Mutating a minibinder against a mycobacterial SHOCT domain-containing protein

The target was a SHOCT domain-containing protein from an unclassified Mycobacterium: MFGIGGRRLERKLRGQGRAAMATVLSTRRTMSGLYKTNDPFYQTPPTQATPDLWAMTVRVQPQNAPAFEARIEAWLWEAERPWLNTVVAVLYDPSDQHKVILDRSPEAQNAARQATFAMRERWLEEQARSPVDRLTELMNLRDRGELTADEYEAQKRKLLGQ

The starting design was an 82-residue minibinder: PNKDVQRKRFDDGTEAVKARIGDYDFVLVPDEGTYLIVALDPSGIPVASVRIDERRAERVVAELERAETPEEMFDLIDEFSD

Structure prediction before any mutation:
Amino acid sequence: MFGIGGRRLERKLRGQGRAAMATVLSTRRTMSGLYKTNDPFYQTPPTQATPDLWAMTVRVQPQNAPAFEARIEAWLWEAERPWLNTVVAVLYDPSDQHKVILDRSPEAQNAARQATFAMRERWLEEQARSPVDRLTELMNLRDRGELTADEYEAQKRKLLGQ
Amino acid sequence: PNKDVQRKRFDDGTEAVKARIGDYDFVLVPDEGTYLIVALDPSGIPVASVRIDERRAERVVAELERAETPEEMFDLIDEFSD
Repeated sequence: MFGIGGRRLERKLRGQGRAAMATVLSTRRTMSGLYKTNDPFYQTPPTQATPDLWAMTVRVQPQNAPAFEARIEAWLWEAERPWLNTVVAVLYDPSDQHKVILDRSPEAQNAARQATFAMRERWLEEQARSPVDRLTELMNLRDRGELTADEYEAQKRKLLGQ
Repeated sequence: PNKDVQRKRFDDGTEAVKARIGDYDFVLVPDEGTYLIVALDPSGIPVASVRIDERRAERVVAELERAETPEEMFDLIDEFSD
């Protein structure tokens, strides 16, 4: 299905990769179908819809290891595009954390959707808590490895100065 | 040399290169300080791609000029996907 961008890597991770959930931190559509808007050779556009190349930065949360940030690029149809502050399912190589792909199995996608809902509920509960309690939880998340140092500082800044 | 190789140089010194090998188009394009090599099937749908640096882009250009089968290009793209 998504053999785009490294068929060998995708086959390896589908068979041997580790599953995790990841939070989308940033997204950008880098190319809108190679032949549509970014065609340096002035070609006739395809007669059918084509996927776009999306770049995203995600925070991957392994089961028994600290969170890490990774970049994923994928050719995605519009219905599959990533959305900021949602959860996506990924497969990653534990020996090389730069090797991360989207896990597009229906089971993984459903789990990611449920995780998105749970994350939104936790966020709402956090907004109802006192500023001191919220800072304490951010510190605990950092200390447990569930936030990177950069994420902690960004959220601390929002909490204290926003 | 591959007679079907097309080239376009941009003002910033980067270059795009396209070659049709077999039934596939292989397009190398500059993007945000790096390069993207994309294989397109006969319908124009991307079926393989990888982002590479300038040194690897030079290897891609050389292979686009030399390759006689699409498998040679797919093998190079797969190598760079590791």

Nothing here was measured; every structure and outcome is a computed prediction.

The first candidate carried S81E, and if this mutation was made, the binder was predicted to bind about equally well. The loop serine had only brushed target G5, G6 and L9, whereas glutamate hydrogen-bonded to the backbone of target R7, R8 and L9. Contacts with target P40 were lost, perhaps offsetting the gain. The starting design stayed.

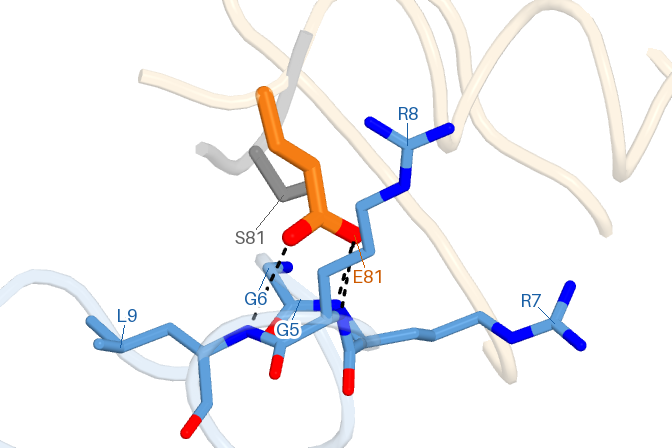
S81E beside target G5 through L9, with the old side chain gray, the new one orange and target residues blue. Throughout, dashed lines are the polar contacts of just the one model drawn; a bond that most other predictions lack is treated as absent in the text.

Due to V47H+R51Y, the modelled interaction was undermined, and the pair was dropped. Binder position 47 made little contact either way. Y51 hydrogen-bonded to target T30 and rested against L53 and E73, but could not replace arginine's salt bridge to E73. That loss was a plausible cause, though neither mutation was tested alone.

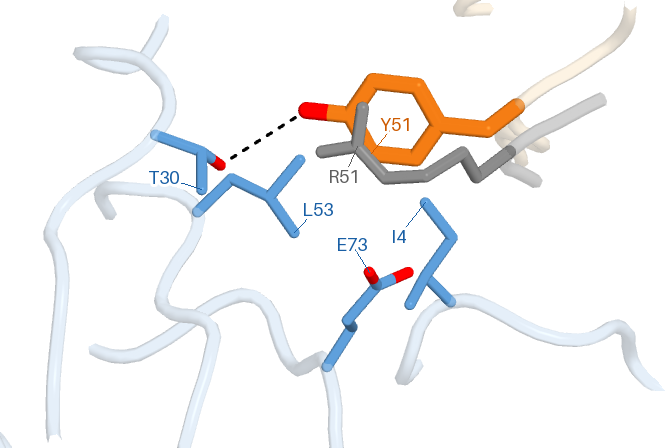
R51Y with target I4, T30, L53 and E73.

The takeaway for V29L+L40G was that predicted binding held steady, so the pair was not kept. Leucine at binder position 29 lay against target M31 and P40, as valine had. Glycine at 40 gave up the hydrophobic contact with target L34, while new contacts with target G6 and R7 may have compensated.

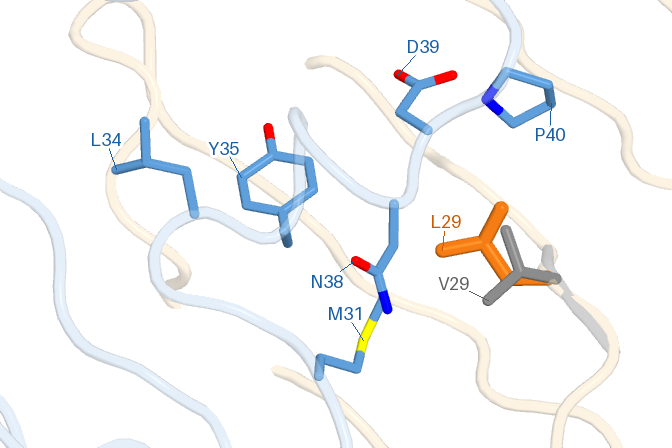
V29L near target M31, L34, Y35 and P40.

With I45E+S49A, the predicted association seemed to deteriorate sharply, and the candidate was discarded. Binder I45 had nestled against target T50 and P51, and S49 had hydrogen-bonded to target W75 and the G5 backbone. Charging a hydrophobic contact and removing a hydroxyl could both have hurt, but the binder could not be placed reliably enough to tell.

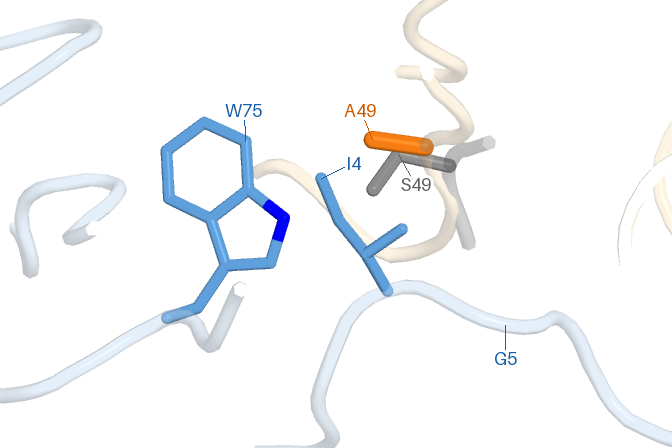
S49A with target I4, G5 and W75.

For the E32D variant, binding was expected to be on par with the best design so far. Aspartate is one carbon shorter than glutamate, yet from this binder loop it still formed the salt bridge to target R28. Either length apparently served, and E32 stayed.

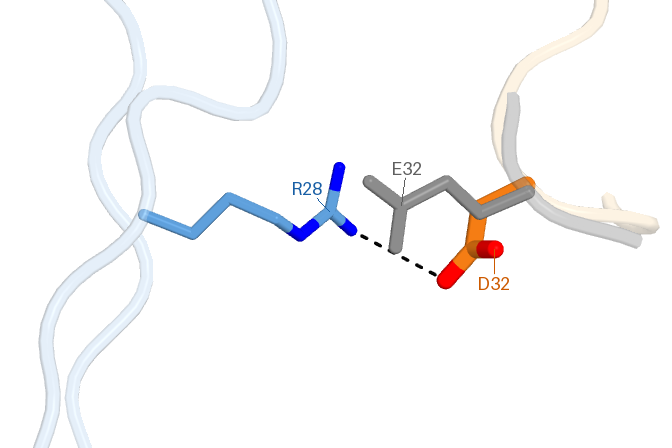
E32D next to target R28.

If D31N was made, the binder was predicted to bind the target better. The aspartate, on the binder's third strand, had hardly reached target T30. Asparagine hydrogen-bonded to the T30 backbone and leaned on target M31. Its amide can donate a hydrogen bond, which a charged aspartate cannot, and is less costly to bury, so it probably suited this spot on both counts. This became the best design so far.

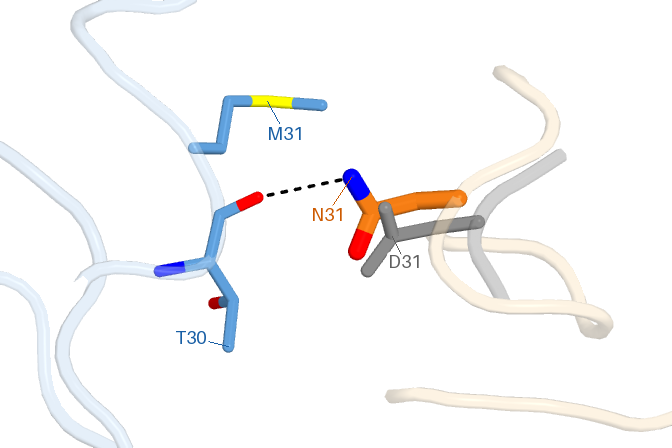
D31N alongside target T30 and M31.

S49T+D75G left the modelled interaction undisturbed and was not carried forward. Threonine, which shares serine's hydroxyl, preserved the hydrogen bond to target W75. It also touched target I4 and paired backbone to backbone with G5 and G6, although binder L36 came away from target M31 and L53. Binder position 75 had no lasting contact in either form.

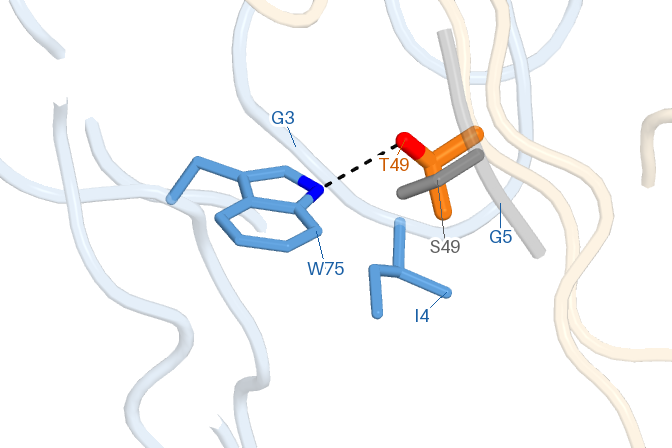
S49T among target G3, I4, G5 and W75.

The takeaway for S49E was that predicted binding deteriorated severely, so serine stayed. Glutamate pressed against target F2, I4 and W75 without making the hydrogen bond to W75. A negative charge among such hydrophobic side chains probably paid heavily for shedding its water.

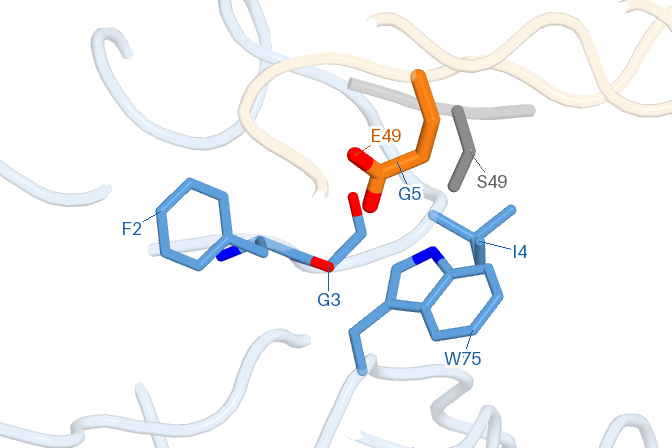
S49E with target F2 through G5 and W75.

With V27L, the computed association seemed to hold. Valine on the binder's third strand had just grazed target L34, and the longer leucine reached both L34 and F41. The extra hydrophobic contact brought no clear benefit, and the mutation was set aside.

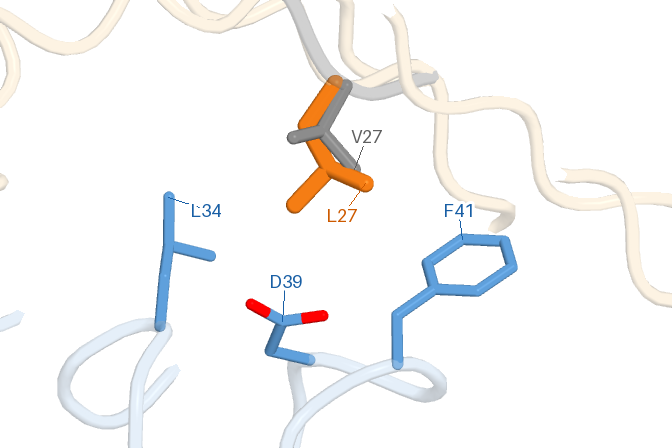
V27L near target L34, D39 and F41.

For the R7V+V38I variant, expected binding matched that of the best design so far, which stayed in place. Binder R7 had only skimmed target F41, so valine had little to lose there. Isoleucine at binder position 38 kept valine's contact with target W75 but not with L34, an apparently tolerable shift between similar branched side chains.

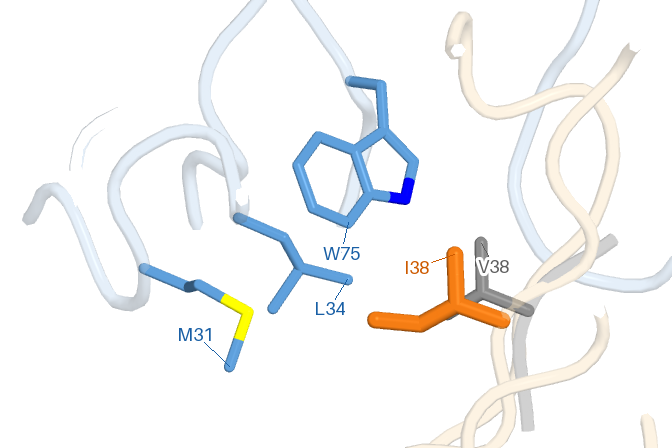
V38I with target M31, L34 and W75.

If S49A was made on its own, the binder was predicted to bind worse, and it was dropped. Alanine, lacking the hydroxyl, lost the hydrogen bond to target W75 and made only glancing contacts. Together with the threonine and glutamate results, this suggested that binder position 49 needed a small side chain with a hydroxyl. The decline was smaller than with I45E+S49A, hinting that I45E had done harm too.

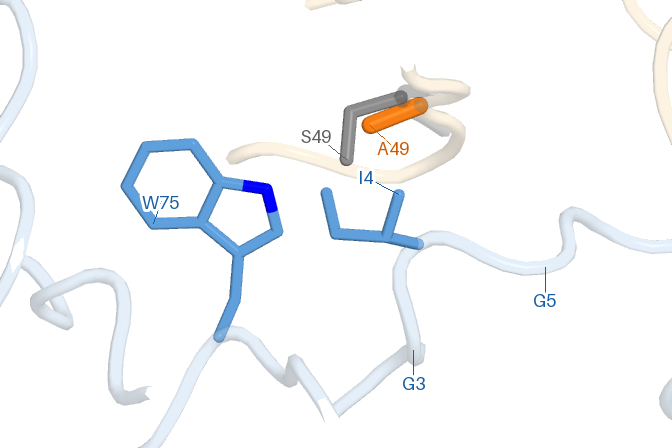
S49A among target G3, I4, G5 and W75.

Due to N31Q+D82A, the predicted interaction was weakened, and neither mutation was kept. Glutamine reproduced asparagine's contacts with target T30 and M31, while alanine at the binder's C-terminus lost the salt bridge to target R8. A bridge between binder K18 and target D39 also disappeared. The lost charge pairs or glutamine's extra flexibility could have been responsible.

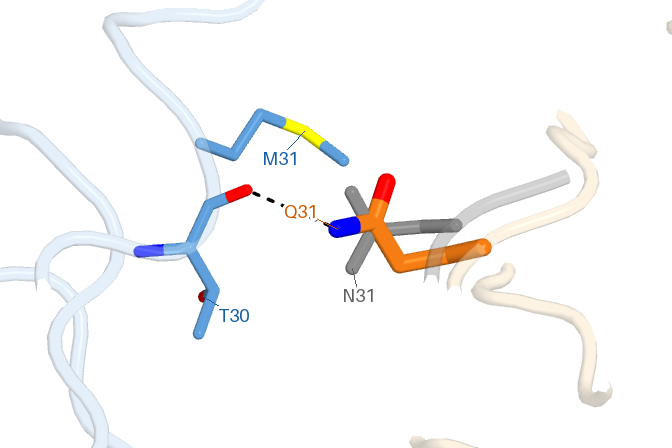
N31Q beside target T30 and M31.

The takeaway for E32W+D82N was that computed binding held steady, leaving the best design so far unchanged. Tryptophan traded the salt bridge to target R28 for packing against R28 and T30 and a hydrogen bond to the T30 backbone. Binder N82 made no persistent contact. The bridge to target R8 therefore looked dispensable, at least here, where binder D78 gained a hydrogen bond to the R8 backbone.

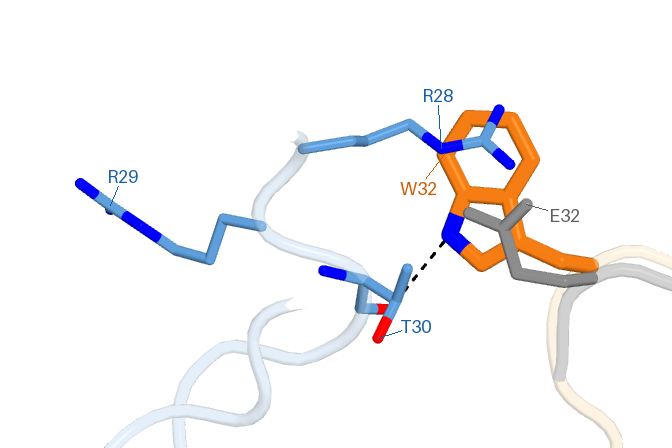
E32W with target R28, R29 and T30.

With Q6D, the modelled association again seemed to hold, and the mutation was not adopted. Glutamine on the binder's first strand had rested on target F41, whereas the shorter, charged aspartate found no stable partner. That contact apparently contributed little.

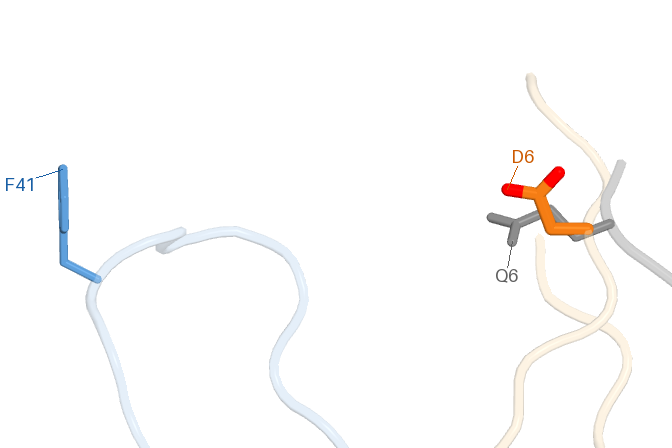
Q6D near target F41.

For the A19R+S81E variant, binding was expected to be stronger than for the best design so far, and both mutations were carried forward. Binder S81 had touched target G6, while E81 lay along G5 through R8 and hydrogen-bonded to the backbone of R7, R8 and L9. Those residues begin a helix, where exposed NH groups tend to welcome a carboxylate. Yet S81E alone had made no clear difference to the starting design, and binder position 19 had no steady contact before or after, so the contacts did not fully explain the gain.

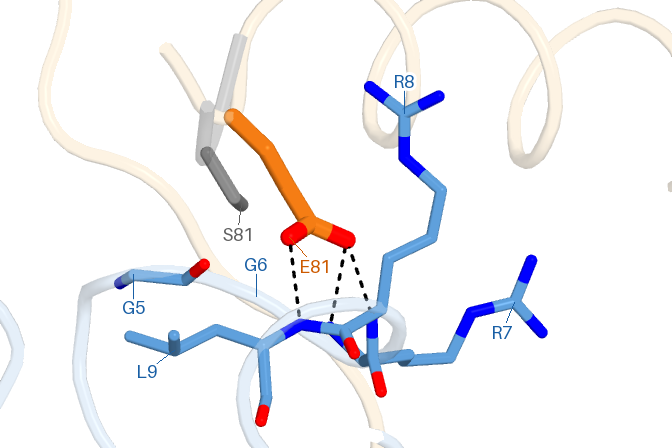
S81E alongside target G5, G6, R7, R8 and L9.

If N31V was made, the binder was predicted to bind worse, so asparagine stayed. Valine has no polar group to bond with the target T30 backbone, and it scarcely reached M31. Like the original aspartate, it lacked that hydrogen bond and trailed asparagine, supporting the idea that the amide mattered.

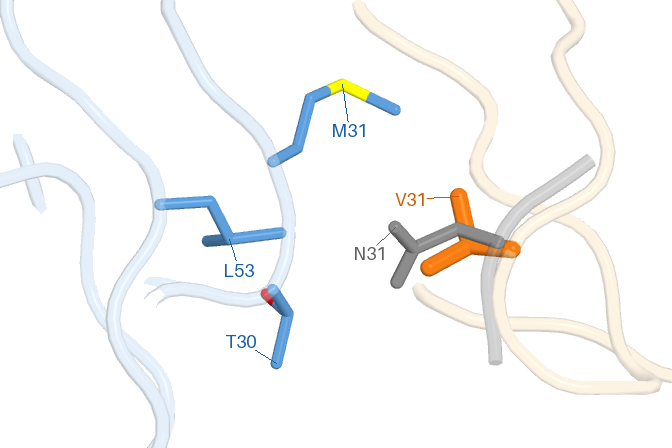
N31V with target T30, M31 and L53.

Due to G44N+A48N, the modelled interaction was reinforced, and both mutations were kept. Binder G44 had made only faint contact with target Y35 and T50, but N44 settled against T50 and hydrogen-bonded to the backbone of target Q48. Binder N48 kept alanine's contact with target R7 and added a hydrogen bond to its backbone. Binder S49 also gained contacts with target F2, I4 and G6. Either asparagine, or both, could have supplied the benefit.

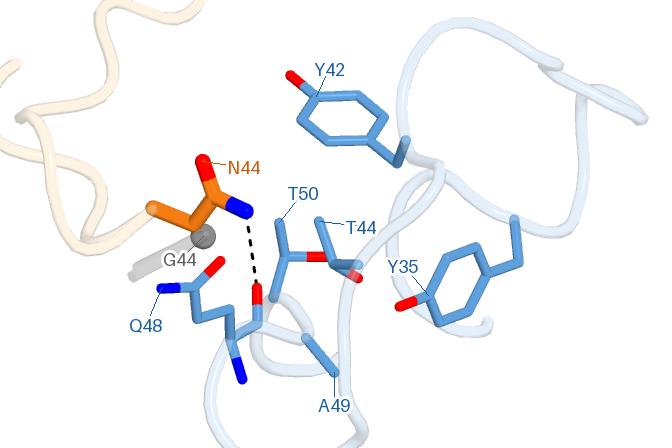
G44N near target Y35, Q48, A49 and T50.

The best design overall carried A19R+D31N+G44N+A48N+S81E and was predicted to bind far better than the start: PNKDVQRKRFDDGTEAVKRRIGDYDFVLVPNEGTYLIVALDPSNIPVNSVRIDERRAERVVAELERAETPEEMFDLIDEFED

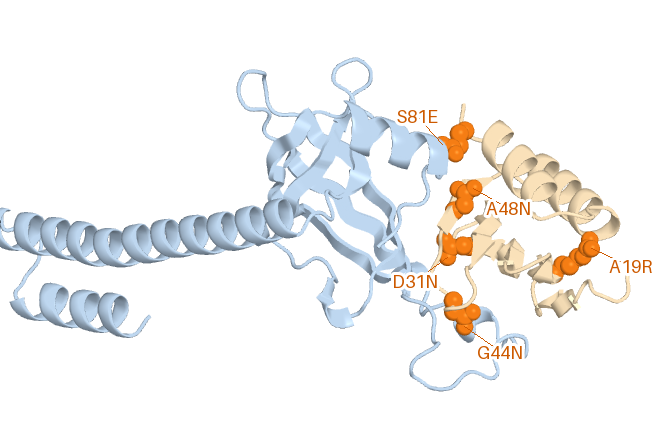
The final complex, with the target pale blue, the binder pale orange and side chains that differ from the start as orange spheres.

Against this target, the predictions favored polar side chains that hydrogen-bond to its backbone. The clearest case was asparagine at binder position 31, facing target T30. Asparagines at binder positions 44 and 48 and glutamate at 81 fit the same theme, though they improved the design only as parts of pairs. Binder position 49 favored serine or threonine, each able to bond to target W75.

Around these, the modelled interface used hydrophobic binder residues, with V29 on target M31, V38 and P46 on target W75, and L40 on target L34. Salt bridges joined binder R51, E32 and D78 to target E73, R28 and R7, respectively, although position 32 also accepted aspartate or tryptophan. Slightly larger hydrophobic side chains at binder positions 27, 29 and 38 brought no evident gain.

The predictions argued against glutamate or alanine at binder position 49 and valine or aspartate at 31. Less certainly, because the mutations came in pairs, they also favored keeping binder I45 hydrophobic, preserving the charge of R51 and avoiding N31Q+D82A.